The target is uL29, a protein of the large ribosomal subunit, from a Patescibacteria bacterium. The site considered here is mostly helical, with nonpolar side chains lying among charged and polar ones.

Target sequence: MKSKDKKALHEMTVADLNKKLAELELSFAKAQMEKRVGKLTDRRTGSKLADDIARVKTVIRMKEMEA

The binder is a nanobody (VHH) with this starting sequence: QVQLQESGGGLVQAGGSLRLSCAASGTTLSSYIVGWYRQAPGKQREWVAGITRGGSTLYADFVKGRFTISRDNAKNTVFLQMNSLKPEDTAVYYCNRRDPETYELLDPWGKGTQVTVSS

Co-folded model of the target and the binder:
Amino acid sequence: MKSKDKKALHEMTVADLNKKLAELELSFAKAQMEKRVGKLTDRRTGSKLADDIARVKTVIRMKEMEA
Amino acid sequence: QVQLQESGGGLVQAGGSLRLSCAASGTTLSSYIVGWYRQAPGKQREWVAGITRGGSTLYADFVKGRFTISRDNAKNTVFLQMNSLKPEDTAVYYCNRRDPETYELLDPWGKGTQVTVSS
């Protein structure tokens, strides 16, 4: 996830962030299995998705604490 | 004890449809990311579809719009509607949970349900 996109997360609503999170979670599940069968062209795809998931979860948690 | 029970498989002609069910006991499926997987003889188990706690879905590329994963939380059950079946869909189909915080696949797997598609 690019630096510009990381900053934009803080401007998103919790509803939009949860939608983003779901997309990332399912992409992560897909990537893990594709890696096991050798279908991934970038073997770091899983770790990149895990980092993005953690980032989005942190922003969601911060916004929920503010409410 | 957590148990997963897949059902709904069988022998079907190409172009046919099947609806698979994954019923759980000892756990609440609505608390997890749930997926369908398949394994053909001599092949590795591969991911077919997934559904998040919020109901978002994603499918493997080979599905091409033919399958639909869904969830009925009141029945503690996840489904896979399989349409336009092809001989290459022949496999044992499994469901499994992923921890929503760690994304690890959790034991146990079910015994699976056999799907056989004849030409």
């Amino acid at each position: 996830m690019k630096s510009k996109d990381k900053k934009a997360l803080h401007e998103m609503t919790v509803a939009d962030l949860n939608k983003k999170l779901a997309e990332l979670e399912l992409s992560f599940a897909k990537a893990q299995m594709e890696k096991r069968v050798g279908k991934l062209t970038d073997r770091r795809t899983g770790s990149k998705l895990a980092d993005d998931i953690a980032r989005v979860k942190t922003v969601i948690r911060m916004k929920e604490m503010e409410a | 004890q957590v148990q997963l029970q897949e059902s709904g498989g069988g022998l079907v002609q190409a172009g046919g449809s099947l609806r698979l069910s994954c019923a759980a006991s000892g756990t609440t499926l609505s608390s997890y990311i749930v997926g369908w997987y398949r394994q053909a003889p001599g092949k590795q188990r591969e991911w077919v579809a997934g559904i998040t706690r919020g109901g978002s879905t994603l499918y493997a590329d080979f599905v091409k719009g033919r399958f639909t994963i869904s969830r009925d939380n009141a029945k503690n059950t996840v489904f896979l509607q399989m349409n336009s079946l092809k001989p290459e869909d022949t496999a044992v189909y499994y469901c499994n949970r992923r921890d929503p915080e760690t994304y690890e696949l959790l034991d146990p797997w079910g015994k699976g349900t056999q799907v056989t598609v004849s030409s």

Every structure and binding outcome here comes from computation, and none from experiment. Numbering is sequential along each chain and follows no antibody scheme. Residues belong to the binder unless identified as the target's. Each candidate is made from, and compared with, the working design, meaning the best so far.

## Candidate 1: L58A

With L58A applied, predicted binding is greatly reduced. In the starting design, L58 of CDR2 rests against target L26, a pairing of two hydrophobic side chains. Alanine shortens the binder's share to a methyl group, and the candidate cannot be placed on the target with confidence. The starting interface seems unable to spare this packing.

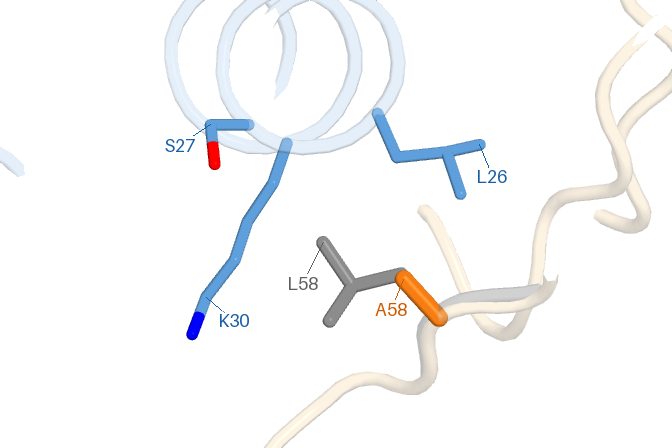
L58A, with the old side chain in gray, the new one in orange, and target L26, S27 and K30 in blue. The close-ups each come from a single predicted structure, whose polar contacts are dashed; the discussion ignores those that don't recur across predictions.

## Candidate 2: I33N

When I33N is introduced into the working design, modelled binding is severely weakened. I33, in CDR1, lies against target E25, whose side chain has a nonpolar stem beneath its charge. Asparagine is polar and probably covers that stem poorly, though no reliable complex emerges to confirm this.

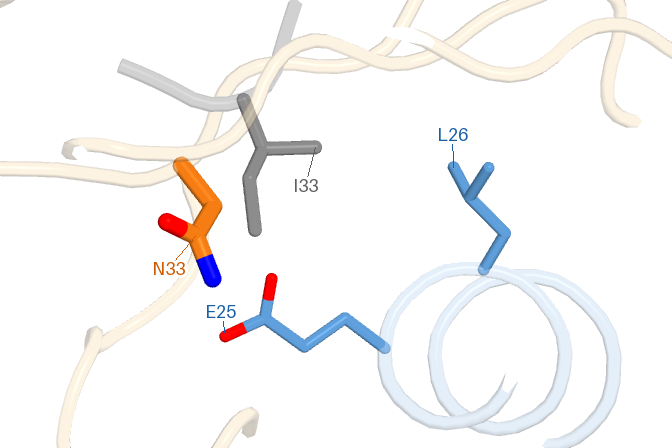
I33N beside target E25 and L26.

## Candidate 3: E101K

The model estimates that E101K leaves binding about the same. E101 of CDR3 forms a salt bridge with target K57, whereas the new lysine only grazes that residue. Since even charge reversal is tolerated, the bridge probably contributes little, as is common for ion pairs exposed to water. The mutation is not kept.

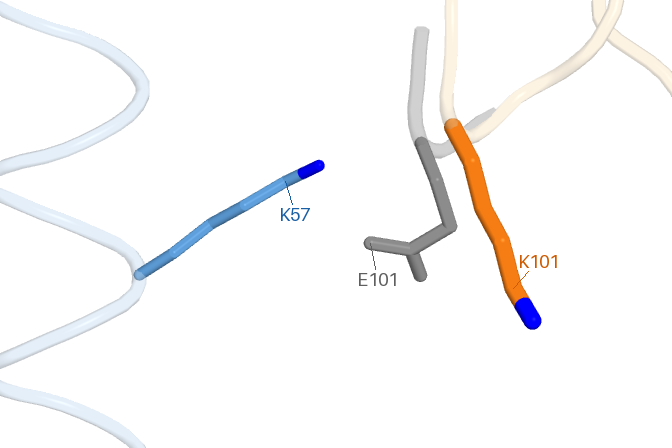
E101K beside target K57.

## Candidate 4: P100D

Checked in silico, P100D looks like an even exchange. P100 of CDR3 makes only glancing contact with target E25 and K57, and aspartate does the same. The added charge finds no firm partner, and proline's rigid ring appears dispensable. The working design stays as it is.

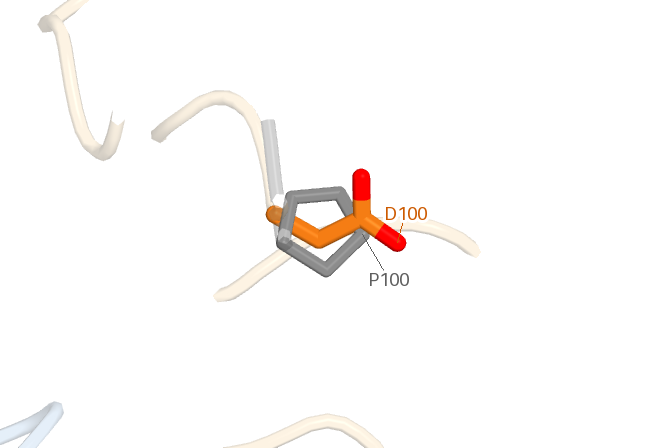
P100D, with no target residue close enough to be drawn.

## Candidate 5: L58H and R98S

If L58H and R98S are engineered into this binder, the target is predicted to find it an essentially unchanged partner. Histidine takes over leucine's packing against target L26. In CDR3, R98 lies against target A29 and hydrogen-bonds to target Q32, while serine scarcely reaches the former and loses the bond.

Contacts also shift elsewhere. Q44 gains a hydrogen bond to the backbone of target V37, and L105 settles against target M33. Meanwhile I33 loses its packing with target E25, W47 its packing with target M33, and D61 its salt bridge to target K30. The gains and losses may roughly cancel, and neither mutation is carried forward.

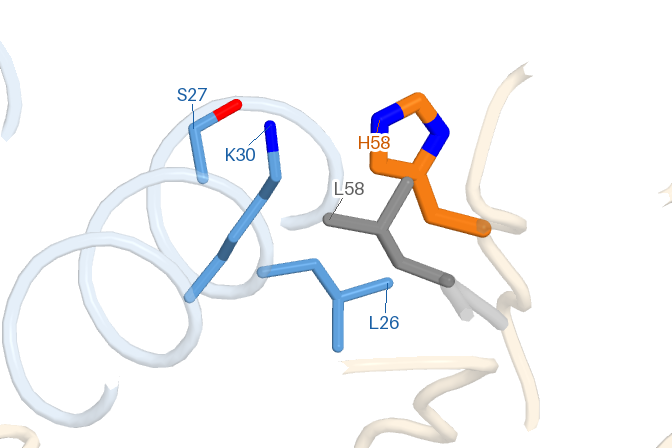
L58H with target L26, S27 and K30.

## Candidate 6: Y59W

With Y59W applied, binding is expected to be reduced. Y59 of CDR2 has no persistent contact with the target, and the tryptophan variant has no dependable placement, so contacts do not explain the loss. The larger ring might disturb the nanobody's own structure nearby.

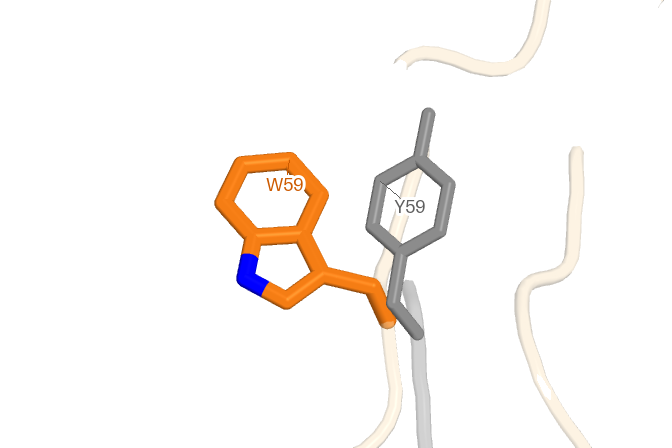
Y59W, with no target residue near enough to appear.

## Candidate 7: E101T

When E101T is introduced into the working design, computed binding is left essentially unchanged. The short, neutral threonine gives up the salt bridge and merely brushes target K57. As with lysine, the result suggests that this CDR3 position does not need a negative charge. The working design retains glutamate.

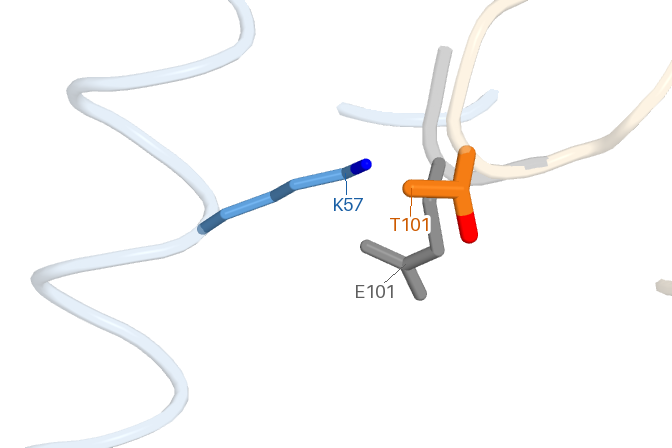
E101T next to target K57.

## Candidate 8: L58H and R98G

The model estimates that L58H with R98G sharply diminishes binding. The original residues engage target L26, A29 and Q32, but the candidate yields no trustworthy arrangement. It differs from candidate 5 only in having glycine instead of serine at position 98, which implicates glycine in this background. Removing the side chain altogether may leave a gap over target A29 or make CDR3 too flexible.

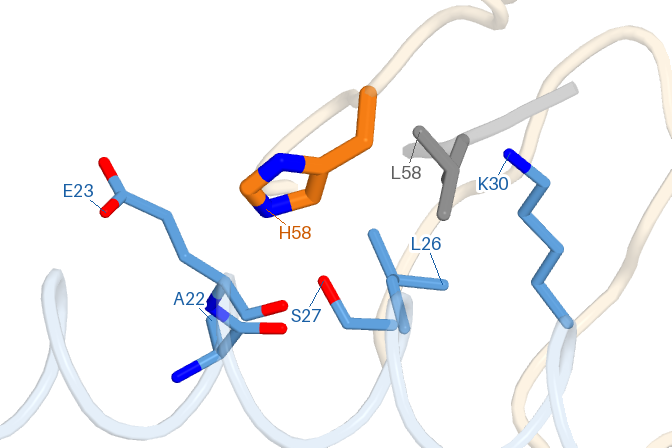
L58H among target A22, E23, L26, S27 and K30.

## Candidate 9: G50S and T52V

Checked in silico, G50S with T52V looks like a major downgrade. Both positions lie in CDR2, where G50 just reaches target L26 and T52 sits against target A22 and L26. Serine adds bulk where there was no side chain, while valine keeps threonine's shape but removes its hydroxyl. The resulting complex is uncertain, and either mutation could be responsible.

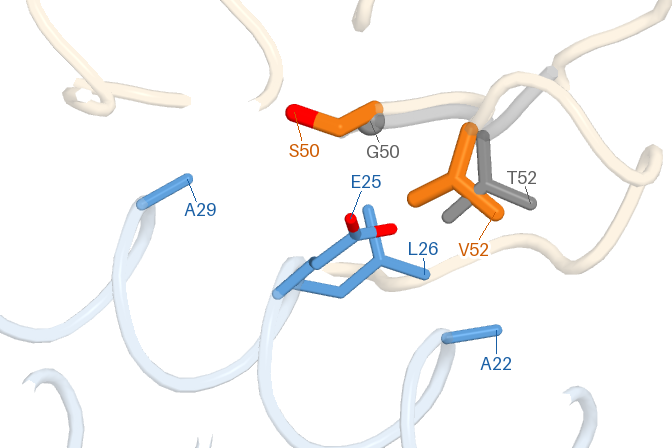
G50S and T52V, overlaid on the working design's pose, with target A22, E25, L26 and A29.

## Candidate 10: L58S

If L58S is engineered into this binder, the target is expected to find it a much looser partner. Small, polar serine is a poor substitute for leucine against target L26, and no convincing binding mode is found. Alongside the alanine result and the histidine of candidate 5, this suggests that the starting interface relies on some bulk at position 58.

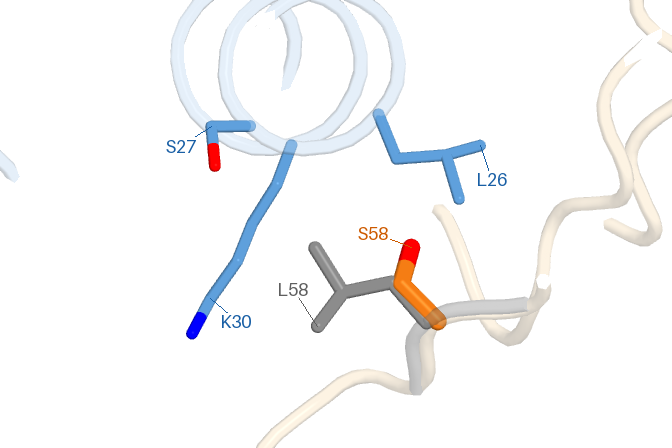
L58S, overlaid on the working design's pose, with target L26, S27 and K30.

## Candidate 11: G50R and L58A

With G50R and L58A applied, predicted binding falls steeply. Both original residues face target L26, the glycine only marginally, and the candidate's own contacts cannot be established. L58A alone is already very costly in this background, so the effect of arginine is unclear, except that its long, charged side chain brings no rescue.

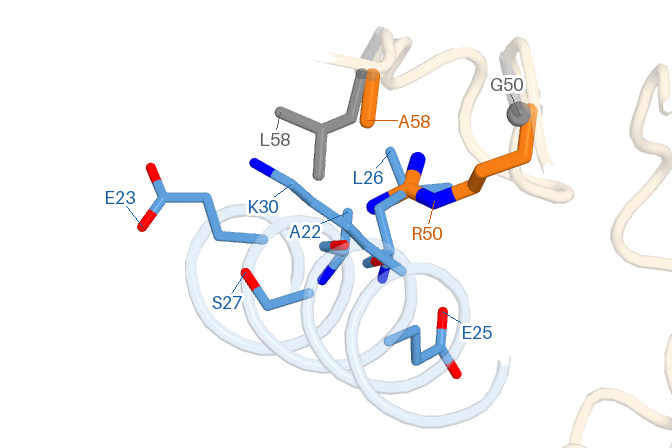
G50R and L58A, overlaid on the working design's pose, with target residues including E25, L26 and K30.

## Candidate 12: Y103F and L105A

When Y103F and L105A are introduced into the working design, modelled binding is greatly weakened. Y103 of CDR3 nestles against target E25, F28 and I53 and hydrogen-bonds to target E25 and K57, while L105 skims target M33 and R36. Phenylalanine keeps the ring but lacks the hydroxyl needed for those bonds. That is a plausible cause, but the candidate has no reliable placement, and shortening L105 may also matter.

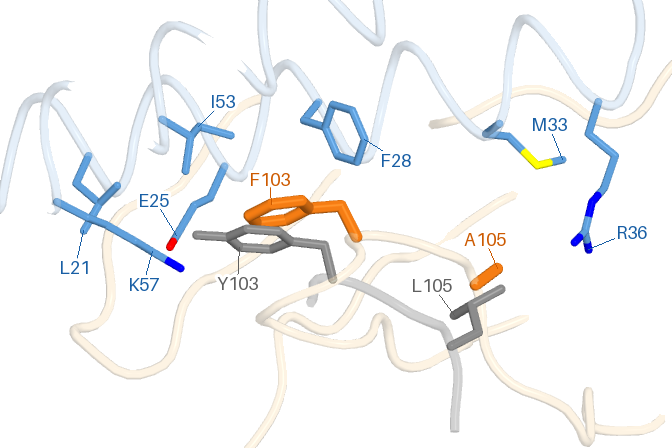
Y103F and L105A with target residues including E25, F28, M33, R36, I53 and K57.

## Candidate 13: T52W

The model estimates that T52W strongly diminishes binding. Threonine fits against target A22 and L26, whereas the tryptophan variant finds no well-defined position on the target. Its large indole ring probably needs more room than exists between CDR2 and the helix.

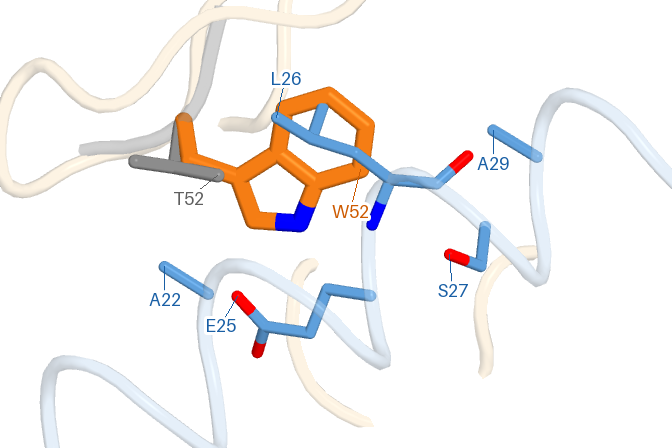
T52W, overlaid on the working design's pose, with target A22, E25, L26, S27 and A29.

## Candidate 14: R98L and Y103W

Checked in silico, R98L with Y103W looks like a downgrade. Leucine cannot reproduce arginine's hydrogen bond to target Q32. Tryptophan enlarges the ring that meets target F28 and I53, and lacks the hydroxyl suited to target E25 and K57. The new contacts are too uncertain to interpret, and this candidate alone cannot separate the two effects.

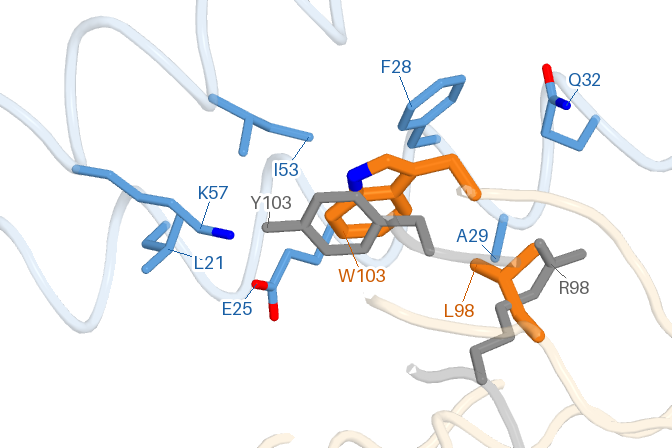
R98L and Y103W with target residues including E25, F28, A29, Q32, I53 and K57.

## Candidate 15: R98L

If R98L alone is engineered into this binder, the target is predicted to find it a much tighter partner. Leucine gives up the hydrogen bond to target Q32 but stays against target A29. A compact hydrophobic side chain probably suits that small nonpolar surface, covering it without the cost of burying a charge.

Around it, Y103 gains a backbone hydrogen bond to target Q32, Q44 bonds to the backbone of target V37, and W47 exchanges packing with target M33 for target A29. The salt bridge from D61 to target K30 is lost. R98L enters the working design. In hindsight, Y103W accounts for the predicted loss in candidate 14, since nothing else distinguishes the two.

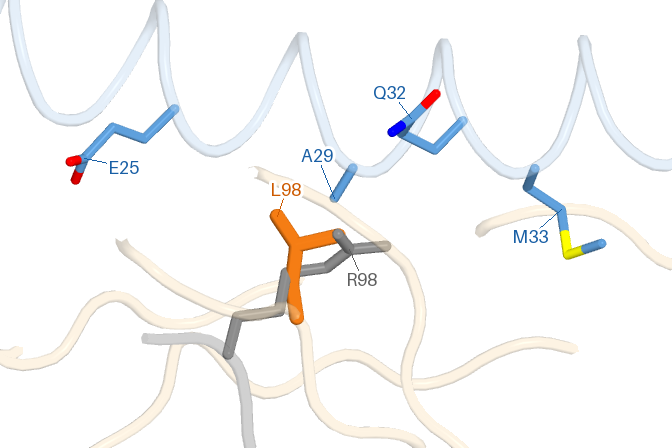
R98L with target E25, A29, Q32 and M33.

## Candidate 16: L58A and E101T

With L58A and E101T applied, predicted binding is enhanced, and both join R98L in the working design. Alanine still lies against target L26, and L98 now packs against target Q32 as well. In this background, neither glutamate nor threonine at position 101 holds a lasting contact with the target.

Neither mutation is tested alone alongside L98, so the credit cannot be divided. Still, the alanine that is so costly in candidate 1 is now accommodated. Perhaps an interface better anchored through CDR3 depends less on a large side chain at position 58.

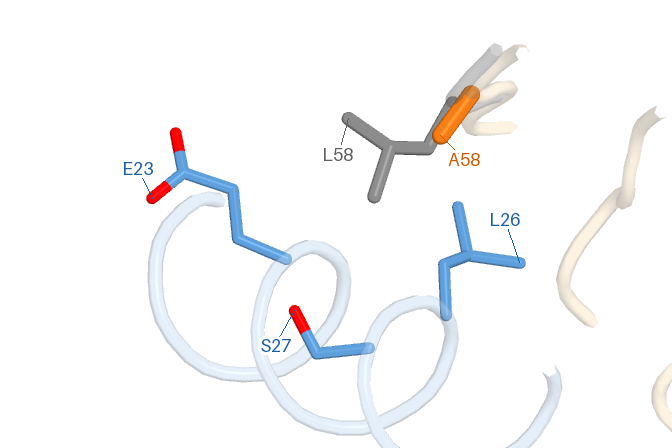
L58A with target E23, L26 and S27.

## Candidate 17: G50I

When G50I is introduced into the working design, computed binding is severely weakened. G50 lies at the very edge of contact with target L26, and with isoleucine there the nanobody can no longer be positioned reliably. The branched side chain probably fills space that the target helix needs for a close approach. Glycine is retained.

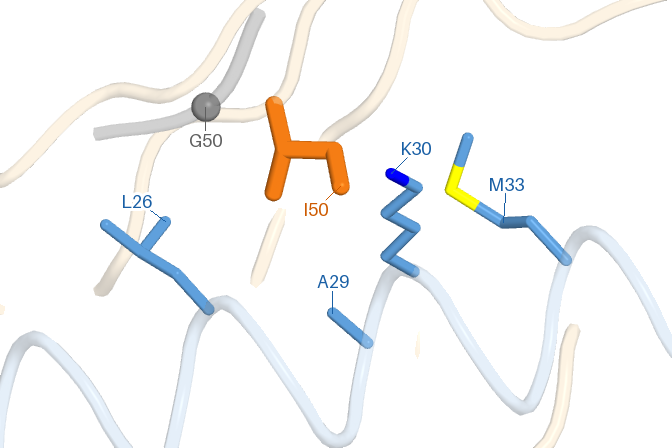
G50I with target L26, A29, K30 and M33.

## What the target asks of a binder

The best design overall is candidate 16, which carries L58A, R98L and E101T. It is predicted to bind far better than the starting nanobody, and its interface is modelled with confidence.

Final sequence: QVQLQESGGGLVQAGGSLRLSCAASGTTLSSYIVGWYRQAPGKQREWVAGITRGGSTAYADFVKGRFTISRDNAKNTVFLQMNSLKPEDTAVYYCNRLDPTTYELLDPWGKGTQVTVSS

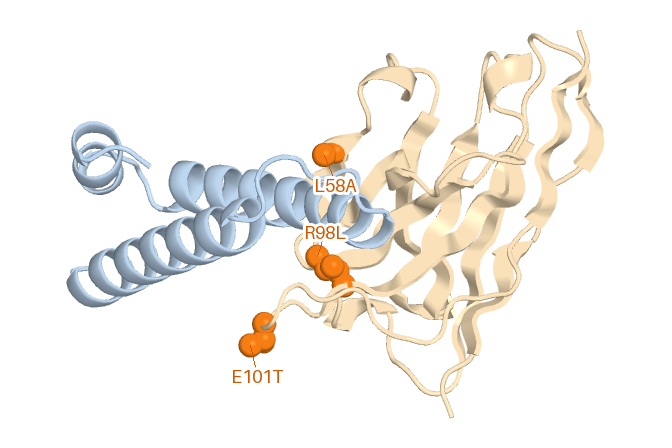
The whole final complex, with the target in pale blue, the binder in pale orange, and the side chains changed by L58A, R98L and E101T as orange spheres.

The predictions favor an interface anchored by CDR3. At position 98 they prefer a hydrophobic leucine against target A29 and Q32. At position 103 they prefer tyrosine, which combines ring packing against target E25, F28 and I53 with hydrogen bonds to target E25 and K57. L105 extends this surface across target Q32, M33 and R36.

Elsewhere along the helix, the favored arrangement has nonpolar I33 against target E25, compact T52 against target A22 and L26, and glycine at position 50. Position 58 meets target L26, where alanine suffices in the company of L98 and T101 but not in the starting design. The framework completes the modelled interface: Y37, R45 and W109 gather around target M33, W47 covers target A29 and K30, and Q44 holds target V37. No mutation tests those framework residues.

The predictions argue against asparagine at position 33, glycine at 98, and tryptophan at 52, 59 or 103. Every candidate with a side chain at position 50 also fares badly, though only isoleucine is tested alone. The starting salt bridges to target K30 and K57 appear dispensable. Overall, the predictions favor closely fitted nonpolar packing supported by well-placed hydrogen bonds, with each mutation judged in the background that will carry it.